Ranking minibinder variants against a ProQ/FinO domain protein

The target is a ProQ/FinO domain-containing protein from Enterobacterales.

Target sequence: METTTPVTHHASKATTRKNRAQRLLIKELFPALFQGNHPLPMKNGIKDDMLTQIVRRGLDISEEKLQQSLRACCCSQVYQMRIINSRARRDIDGKPVEPISLEDKKHAWRRICKYRKENGLKPLQNPLKSKKNQHAATKKKGPGINPQKTNA

Starting binder: DLEEELEDEAGVSPELAAAVFAILDAVTAEFYKNLPDELDEEEDFKRALAFMKMMNKLRRYLFKQAKKAQ

The two are predicted to dock like this:
Amino acid sequence: METTTPVTHHASKATTRKNRAQRLLIKELFPALFQGNHPLPMKNGIKDDMLTQIVRRGLDISEEKLQQSLRACCCSQVYQMRIINSRARRDIDGKPVEPISLEDKKHAWRRICKYRKENGLKPLQNPLKSKKNQHAATKKKGPGINPQKTNA
Amino acid sequence: DLEEELEDEAGVSPELAAAVFAILDAVTAEFYKNLPDELDEEEDFKRALAFMKMMNKLRRYLFKQAKKAQ
Repeated sequence: METTTPVTHHASKATTRKNRAQRLLIKELFPALFQGNHPLPMKNGIKDDMLTQIVRRGLDISEEKLQQSLRACCCSQVYQMRIINSRARRDIDGKPVEPISLEDKKHAWRRICKYRKENGLKPLQNPLKSKKNQHAATKKKGPGINPQKTNA
Repeated sequence: DLEEELEDEAGVSPELAAAVFAILDAVTAEFYKNLPDELDEEEDFKRALAFMKMMNKLRRYLFKQAKKAQ
């Protein structure tokens, strides 16, 4: 008699709490980058800017702790969605300072899809593709494969 | 030009655009204040994504309307 509870791996409750605490540490130090408990898209090089401020303010946080905490911010699914749906990345003061490239948005979407696949969730329609392009690609999937070559 | 003011193609004044952007920013901030820290439920995930897409569309439209008024 088998009981299978396929625990789709949600991160353990301990890991989830750790990641949340790490995001909230960043919020405590740099609140202009947050709305509620959720980070805004951050500029490239934000870590170096934060390290400069940590030194200036005399804060007791290591570079390693900062890096881990920024990873917890950037790996969240809300963050990836915000990348896709925002025009700009923000500096430490919350000001828009650079555009978000299409390449970065594609990367964020791939991370969302990877997360969903790893957790057994249904695939979602890619929001970066036009209706016309997605429709055309689906039609082209048909009988286009012809492996005729026989090689001795 | 009163005719331009009455038509959709007239755009919106910089002052009105700024006020509407401030409202959209406030709505966005309130949404995130009430958003669960983890999106474990599929409906919450889909709702967050839909909200973000809607706000992006509204901001793009408003920016376009403000640009017309210049």

Every structure and every effect on binding here is a computed prediction, not a measurement.

Could Y32Q/P36H strengthen the hold of the starting binder, our initial reference, on the target? No, it is predicted to weaken binding greatly. Binder Tyr32, on helix 2, rests against the target's Gln35, His38 and Arg82 and hydrogen bonds to Arg82, while the backbone of Pro36, in the following loop, bonds to target His38. The variant cannot be placed reliably on the target. Losing a broad aromatic ring or a loop-stiffening proline could each be responsible.

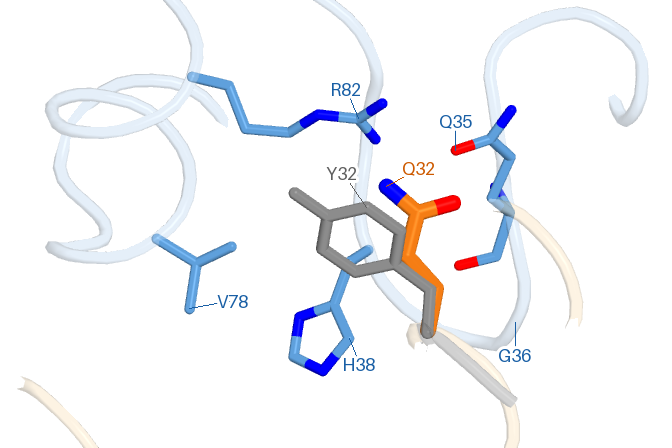
Y32Q laid onto the reference pose near target Gln35, His38 and Arg82, with the old side chain gray, the new one orange and target residues blue. Each close-up shows one of several predicted models, with close polar atoms joined by dashes; only those that persist from model to model count as bonds in the text.

How should L35S/D40Q rank against the reference? Far below it in predicted binding. In the binder's loop, Leu35 lies against target His38 and Val78, whereas Asp40 only grazes target His10. No dependable pose emerges for the variant. Trading a nonpolar leucine for a small polar serine seems the likelier cause, though this round does not separate the changes.

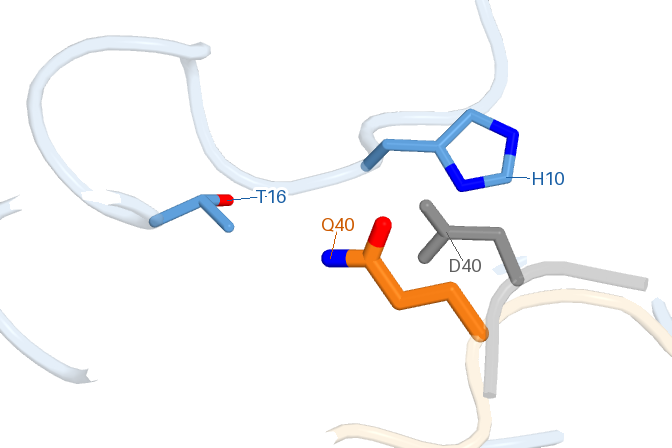
D40Q overlaid on the reference pose, beside target His10 and Thr16.

True or false: the L49M variant binds less tightly than the reference. False; predicted binding is roughly equal. On binder helix 3, methionine keeps leucine's contact with target Met81 and also reaches Pro127. The pose shifts, adding a salt bridge from binder Asp37 to target Arg23 but costing the loop its contacts with target His38. These effects may cancel, and the reference stays.

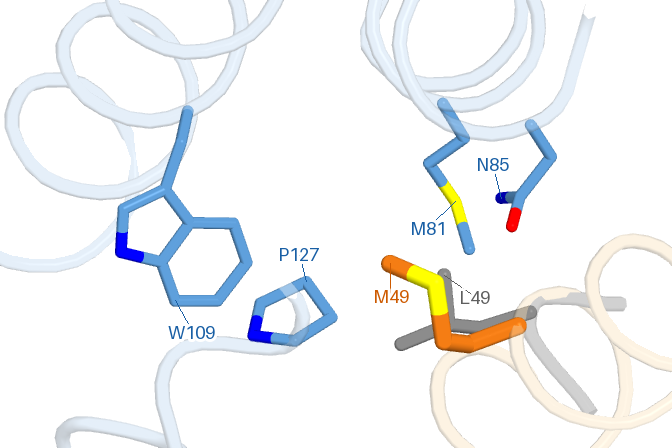
L49M among target Met81, Asn85, Trp109 and Pro127.

Is E38L/N56M a gain, a loss or neutral for binding? A large predicted loss. Binder Glu38, in the loop, touches target Thr16 and forms a salt bridge with Arg23, while Asn56 on binder helix 3 merely brushes target Asn85 and Ser86. The variant has no trustworthy pose. Leucine cannot pair with an arginine's charge, a plausible explanation, although Met56 may contribute.

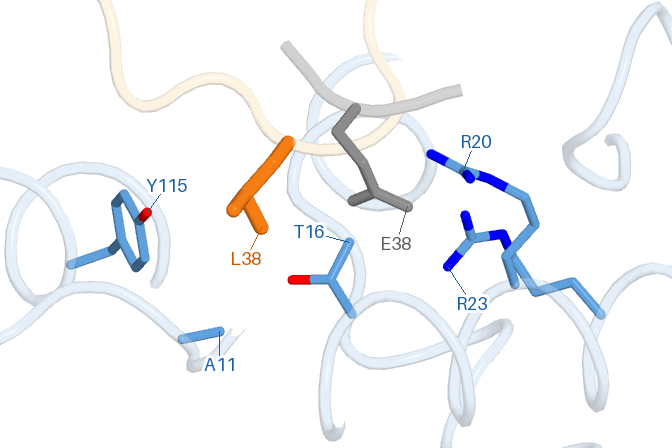
E38L with target Thr16, Arg20 and Arg23.

How does P36H/N56Q affect the thermodynamic favorability of binding? It is predicted to drop sharply. Again the binder finds no reliable placement. Glutamine is a mild replacement for binder Asn56, which hardly meets the target, whereas Pro36 supplies a backbone hydrogen bond to target His38. Both variants containing P36H fare badly, suggesting that proline helps shape the loop, though neither tests it alone.

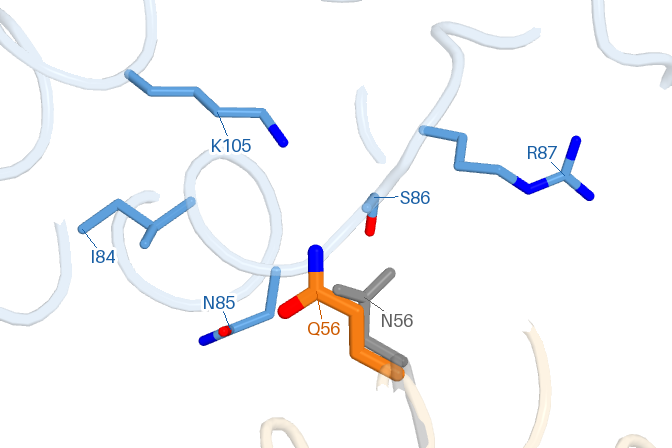
N56Q superimposed on the reference pose, near target Asn85, Ser86 and Arg87.

How does K53G look for binding? Poor; modelled binding deteriorates. Binder Lys53 only skims target Asn85 and Pro127, and glycine retains just the faint touch on Asn85. The pose shifts: binder Leu39 gains target Gln77 and Met81, but binder Leu35 and Pro36 let go of target His38. Glycine tends to destabilize helices, so the cost may come from loosening helix 3.

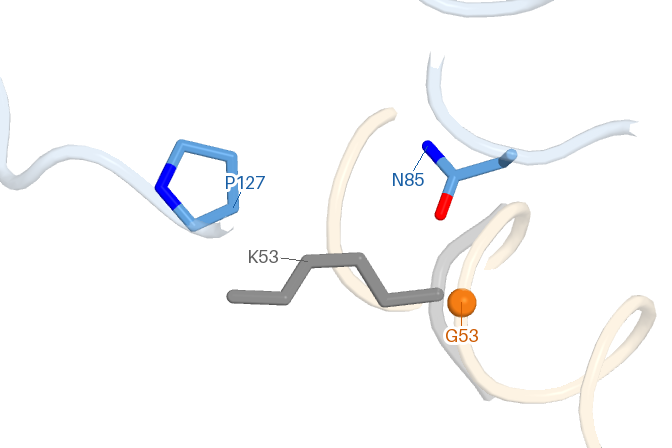
K53G beside target Asn85 and Pro127.

Could T28D boost the binder's affinity? Yes, it is predicted to. Thr28 on binder helix 2 scarcely reaches target Gln35 and Arg82, but aspartate forms a salt bridge with Arg82. The pose also adjusts, bringing binder Asp1, Leu2 and Phe21 against target Ser130, Leu102 and Arg87, respectively. The charge pair probably favors this broader fit. The T28D variant becomes the reference.

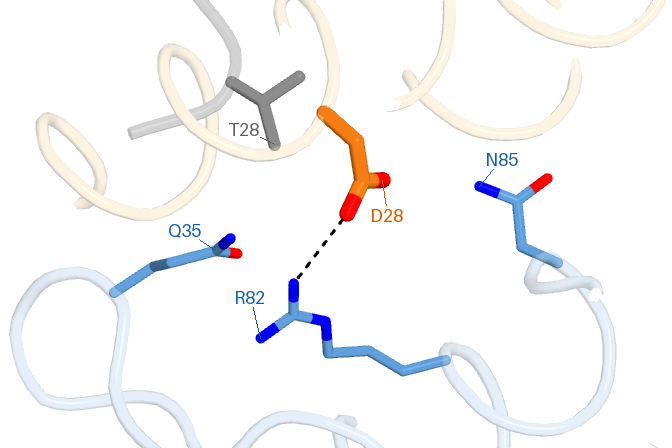
T28D with target Gln35, Arg82 and Asn85.

Where should A29R/D44Q rank relative to the new reference? Above it in predicted binding. Binder Arg29 leans on target Gln35, as alanine did. On helix 3, Asp44 had no steady partner, and Gln44 only just reaches target His38 and Val78. Elsewhere, binder Glu42 gains target Leu121, while binder Asp25 loses a salt bridge to target Arg90. These contacts do not clearly explain the improvement. Both changes are carried forward.

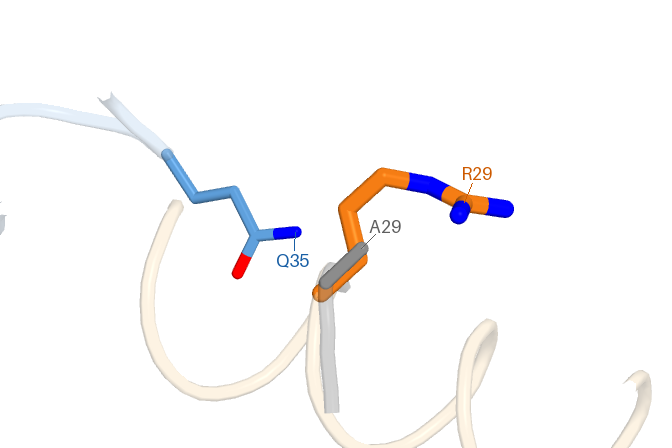
A29R next to target Gln35.

True or false: L35Y weakens binding relative to the reference. True, and by a wide predicted margin. Tyrosine still touches target His38, but the backbone hydrogen bond that binder Leu35 made to it disappears, as does the contact of binder Lys33 with target Gln35. New bonds elsewhere, including binder Gln44 to target His38, evidently do not compensate. The larger ring may keep the loop from seating well.

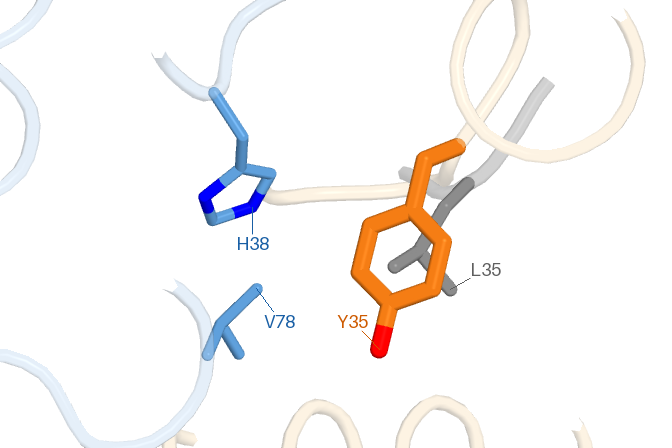
L35Y beside target His38 and Val78.

Should F21Y/R29A be labelled a gain, a loss or neutral? Neutral, by prediction. On binder helix 2, Tyr21 lies against target Arg87 just as phenylalanine did, and Ala29 keeps the contact with target Gln35. Binder Glu38 picks up a salt bridge to target Arg20 without net benefit. The reference stays, and the tolerance of alanine hints that Gln44 mattered more than Arg29 in their shared round.

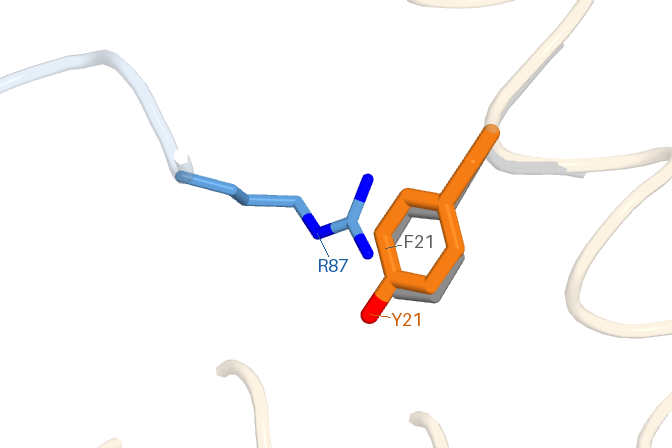
F21Y next to target Arg87.

What does D8L do to the favorability of binding? It is predicted to leave it essentially unaffected. Neither aspartate nor leucine at this position on binder helix 1 makes lasting contact with the target. Added nonpolar surface presumably offers little without a partner to bury it against, and the change is not kept.

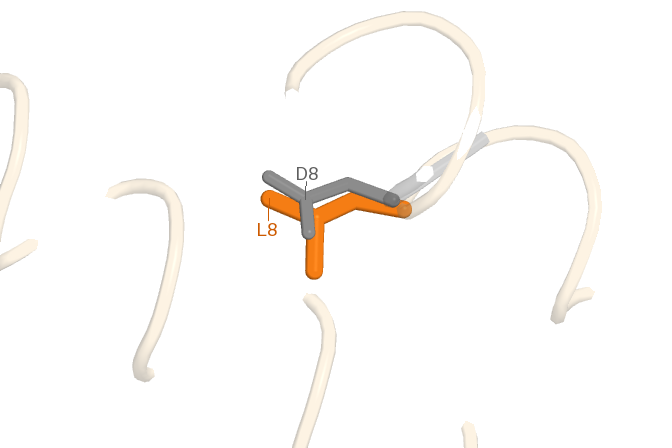
D8L, with no target residue close enough to be drawn.

What is the binding outlook for L35H? Poor; computed binding declines. Histidine preserves both the packing and the backbone hydrogen bond with target His38, though binder Lys33 again loses target Gln35 and binder Asp1 loses its hydrogen bond to target Ser130. The local contacts do not explain the decline. Taken with the serine and tyrosine variants, it suggests that position 35 prefers leucine's nonpolar, branched shape.

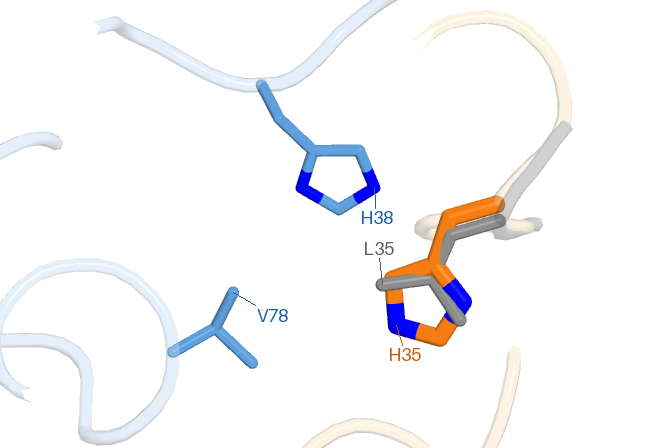
L35H with target His38 and Val78.

Could Y32E tighten binding? No, binding is expected to fall steeply. Binder Tyr32 sits against target His38 and Arg82, and with glutamate there the complex has no convincing arrangement. Another acid near Arg82 might seem attractive, but binder Asp28 already pairs with it, and glutamate probably cannot replace the ring's packing surface. This single change shows how much the prediction depends on position 32.

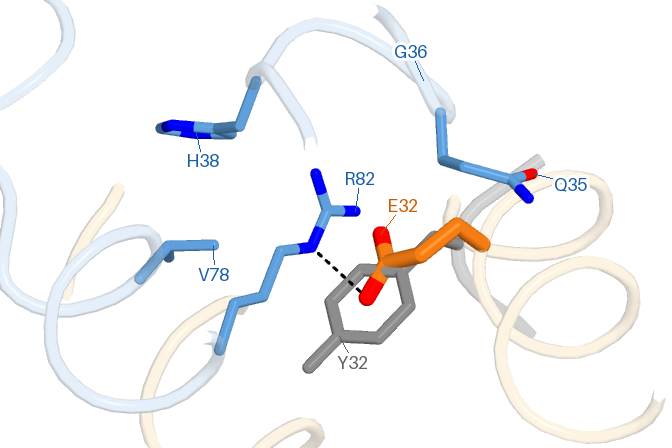
Y32E among target Gln35, His38, Val78 and Arg82.

How should D1N/F21L be ranked against the reference? Level with it in predicted binding. Binder Asp1 touches target Lys129 and Ser130 and hydrogen bonds to the backbone of Ser130 and Lys131; asparagine keeps only the packing against Ser130. Binder Leu21 still meets target Arg87, which gains a salt bridge from binder Glu9. Neither the terminal hydrogen bonds nor a ring at 21 appears essential. The reference is unchanged.

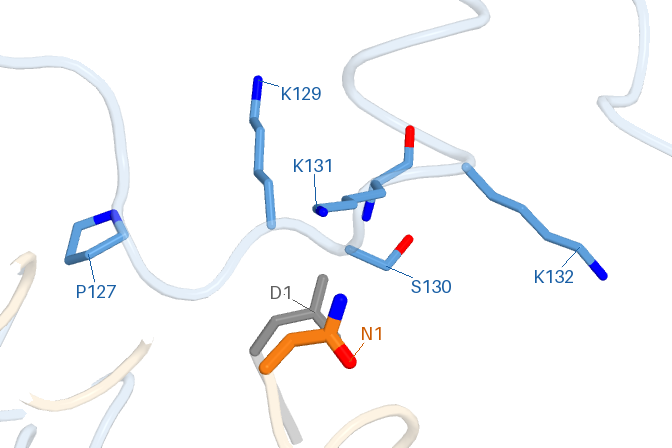
D1N near target Lys129, Ser130 and Lys131.

True or false: E42R/F45Q holds the target less tightly than the reference does. False; the two are predicted to bind about equally. On binder helix 3, Glu42 pairs with target Arg116 and touches Leu121, while Phe45 nestles among target Gln77, Met81, Ile112 and Leu124. In their place, Arg42 makes a backbone hydrogen bond to target Tyr115, and Gln45 hydrogen bonds to target Gln77 and Arg116 while resting on Tyr115 and Arg116. Polar contacts seem to make up for those lost, but the reference stays.

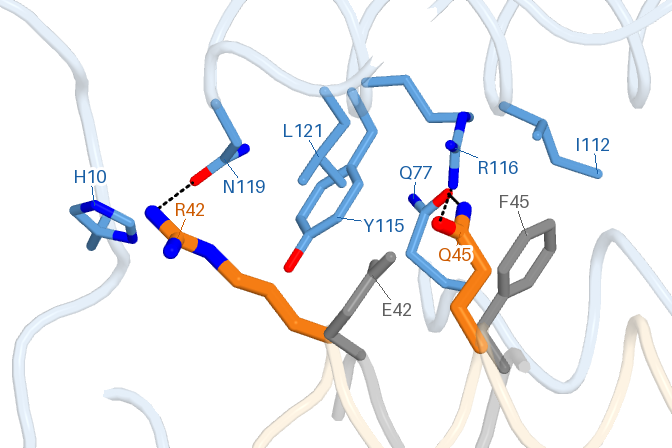
F45Q and E42R with target Gln77, Ile112, Tyr115, Arg116 and Leu121.

Does L2A/R29A count as a gain, a loss or neutral? The prediction is neutral. Shortening binder Leu2 removes its contact with target Leu102, and binder Asp1 slips off target Ser130. Binder Ala29 still meets target Gln35, and binder Glu38 and Glu41 gain bonds to target Arg20 and Tyr115, respectively. The binder's N-terminal contacts look minor or replaceable, and neither change is adopted.

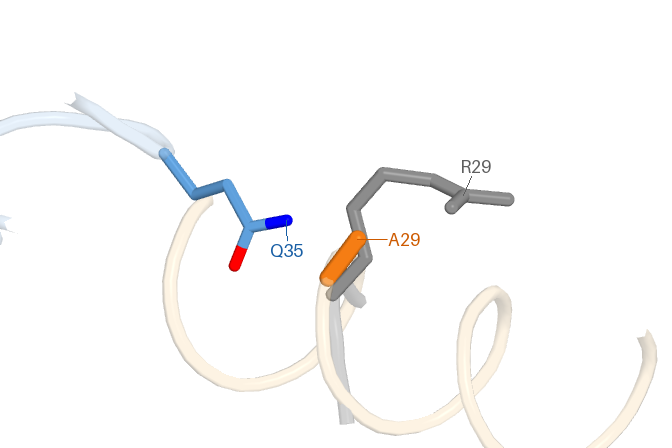
R29A beside target Gln35.

How is the thermodynamic favorability of binding affected by D1S/L49Y? It is predicted to rise. In the reference, binder Leu49 touches only target Leu124. Tyrosine keeps that contact, adds target Met81 and Trp109, and hydrogen bonds to the backbone of Gln125. Binder Ser1 still touches target Ser130 but lacks aspartate's hydrogen bonds. A large ring with a polar tip suits this nonpolar patch edged by backbone, making Tyr49 the likelier contributor, though it is not tested alone. Both changes enter the reference.

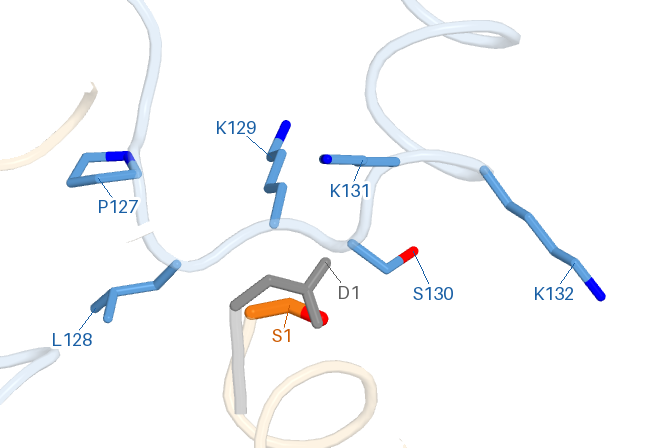
D1S near target Lys129, Ser130 and Lys131.

How does R29E/Y32F look for binding? Unremarkable, with predicted binding about the same. Binder Glu29 touches target Gln35 despite the reversed charge. Binder Phe32 keeps tyrosine's contacts with target His38 and Arg82 and adds Val78. Set beside the glutamine and glutamate variants at 32, this suggests that the ring matters and the hydroxyl is dispensable. The reference is retained.

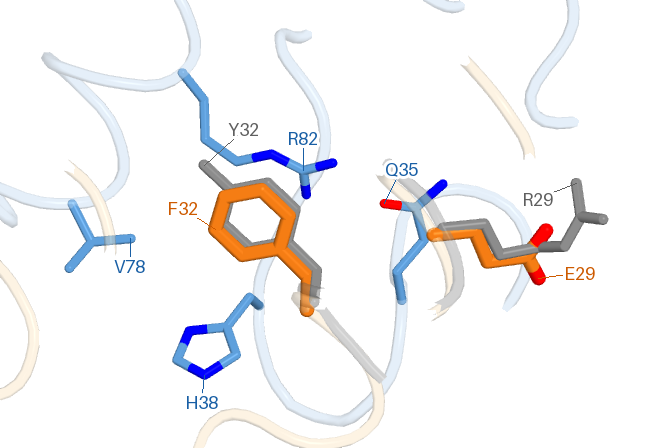
Y32F and R29E with target Gln35, His38, Val78 and Arg82.

The best design overall carries D1S/T28D/A29R/D44Q/L49Y. Its interface is confidently modelled, and its predicted binding ranks far above that of the starting binder.

Final binder: SLEEELEDEAGVSPELAAAVFAILDAVDREFYKNLPDELDEEEQFKRAYAFMKMMNKLRRYLFKQAKKAQ

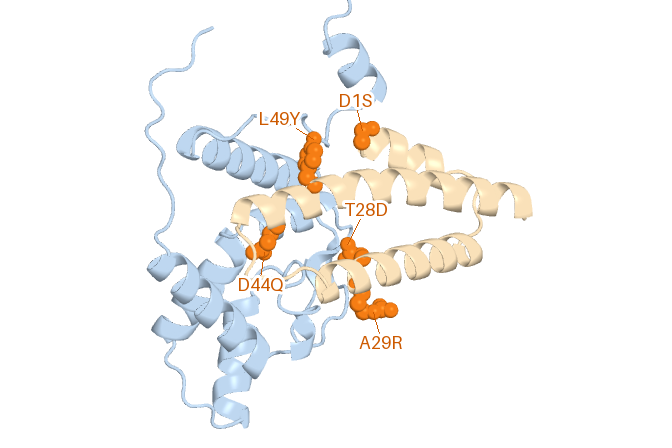
The whole final complex, with the target pale blue, the binder pale orange and side chains that differ from the start as orange spheres.

The predictions favor a binder anchored around target His38 and Arg82. That means an aromatic ring at binder position 32, either tyrosine or phenylalanine, an aspartate at 28 to pair with the arginine, and leucine at 35 against the histidine. They also support keeping the binder loop's Pro36, along with the acidic Asp37 and Glu38, which both pair with target Arg20 in the final model.

On binder helix 3, they favor tyrosine at 49, against target Met81, Trp109 and Leu124, and glutamine at 44, although each arrives alongside another change. Binder positions 42 and 45 accept either glutamate with phenylalanine or arginine with glutamine, and positions 1, 2, 8, 21 and 29 tolerate the replacements tried. The predictions argue against a polar, nonaromatic side chain at binder position 32, a polar or aromatic one at 35, and glycine within the helix at 53.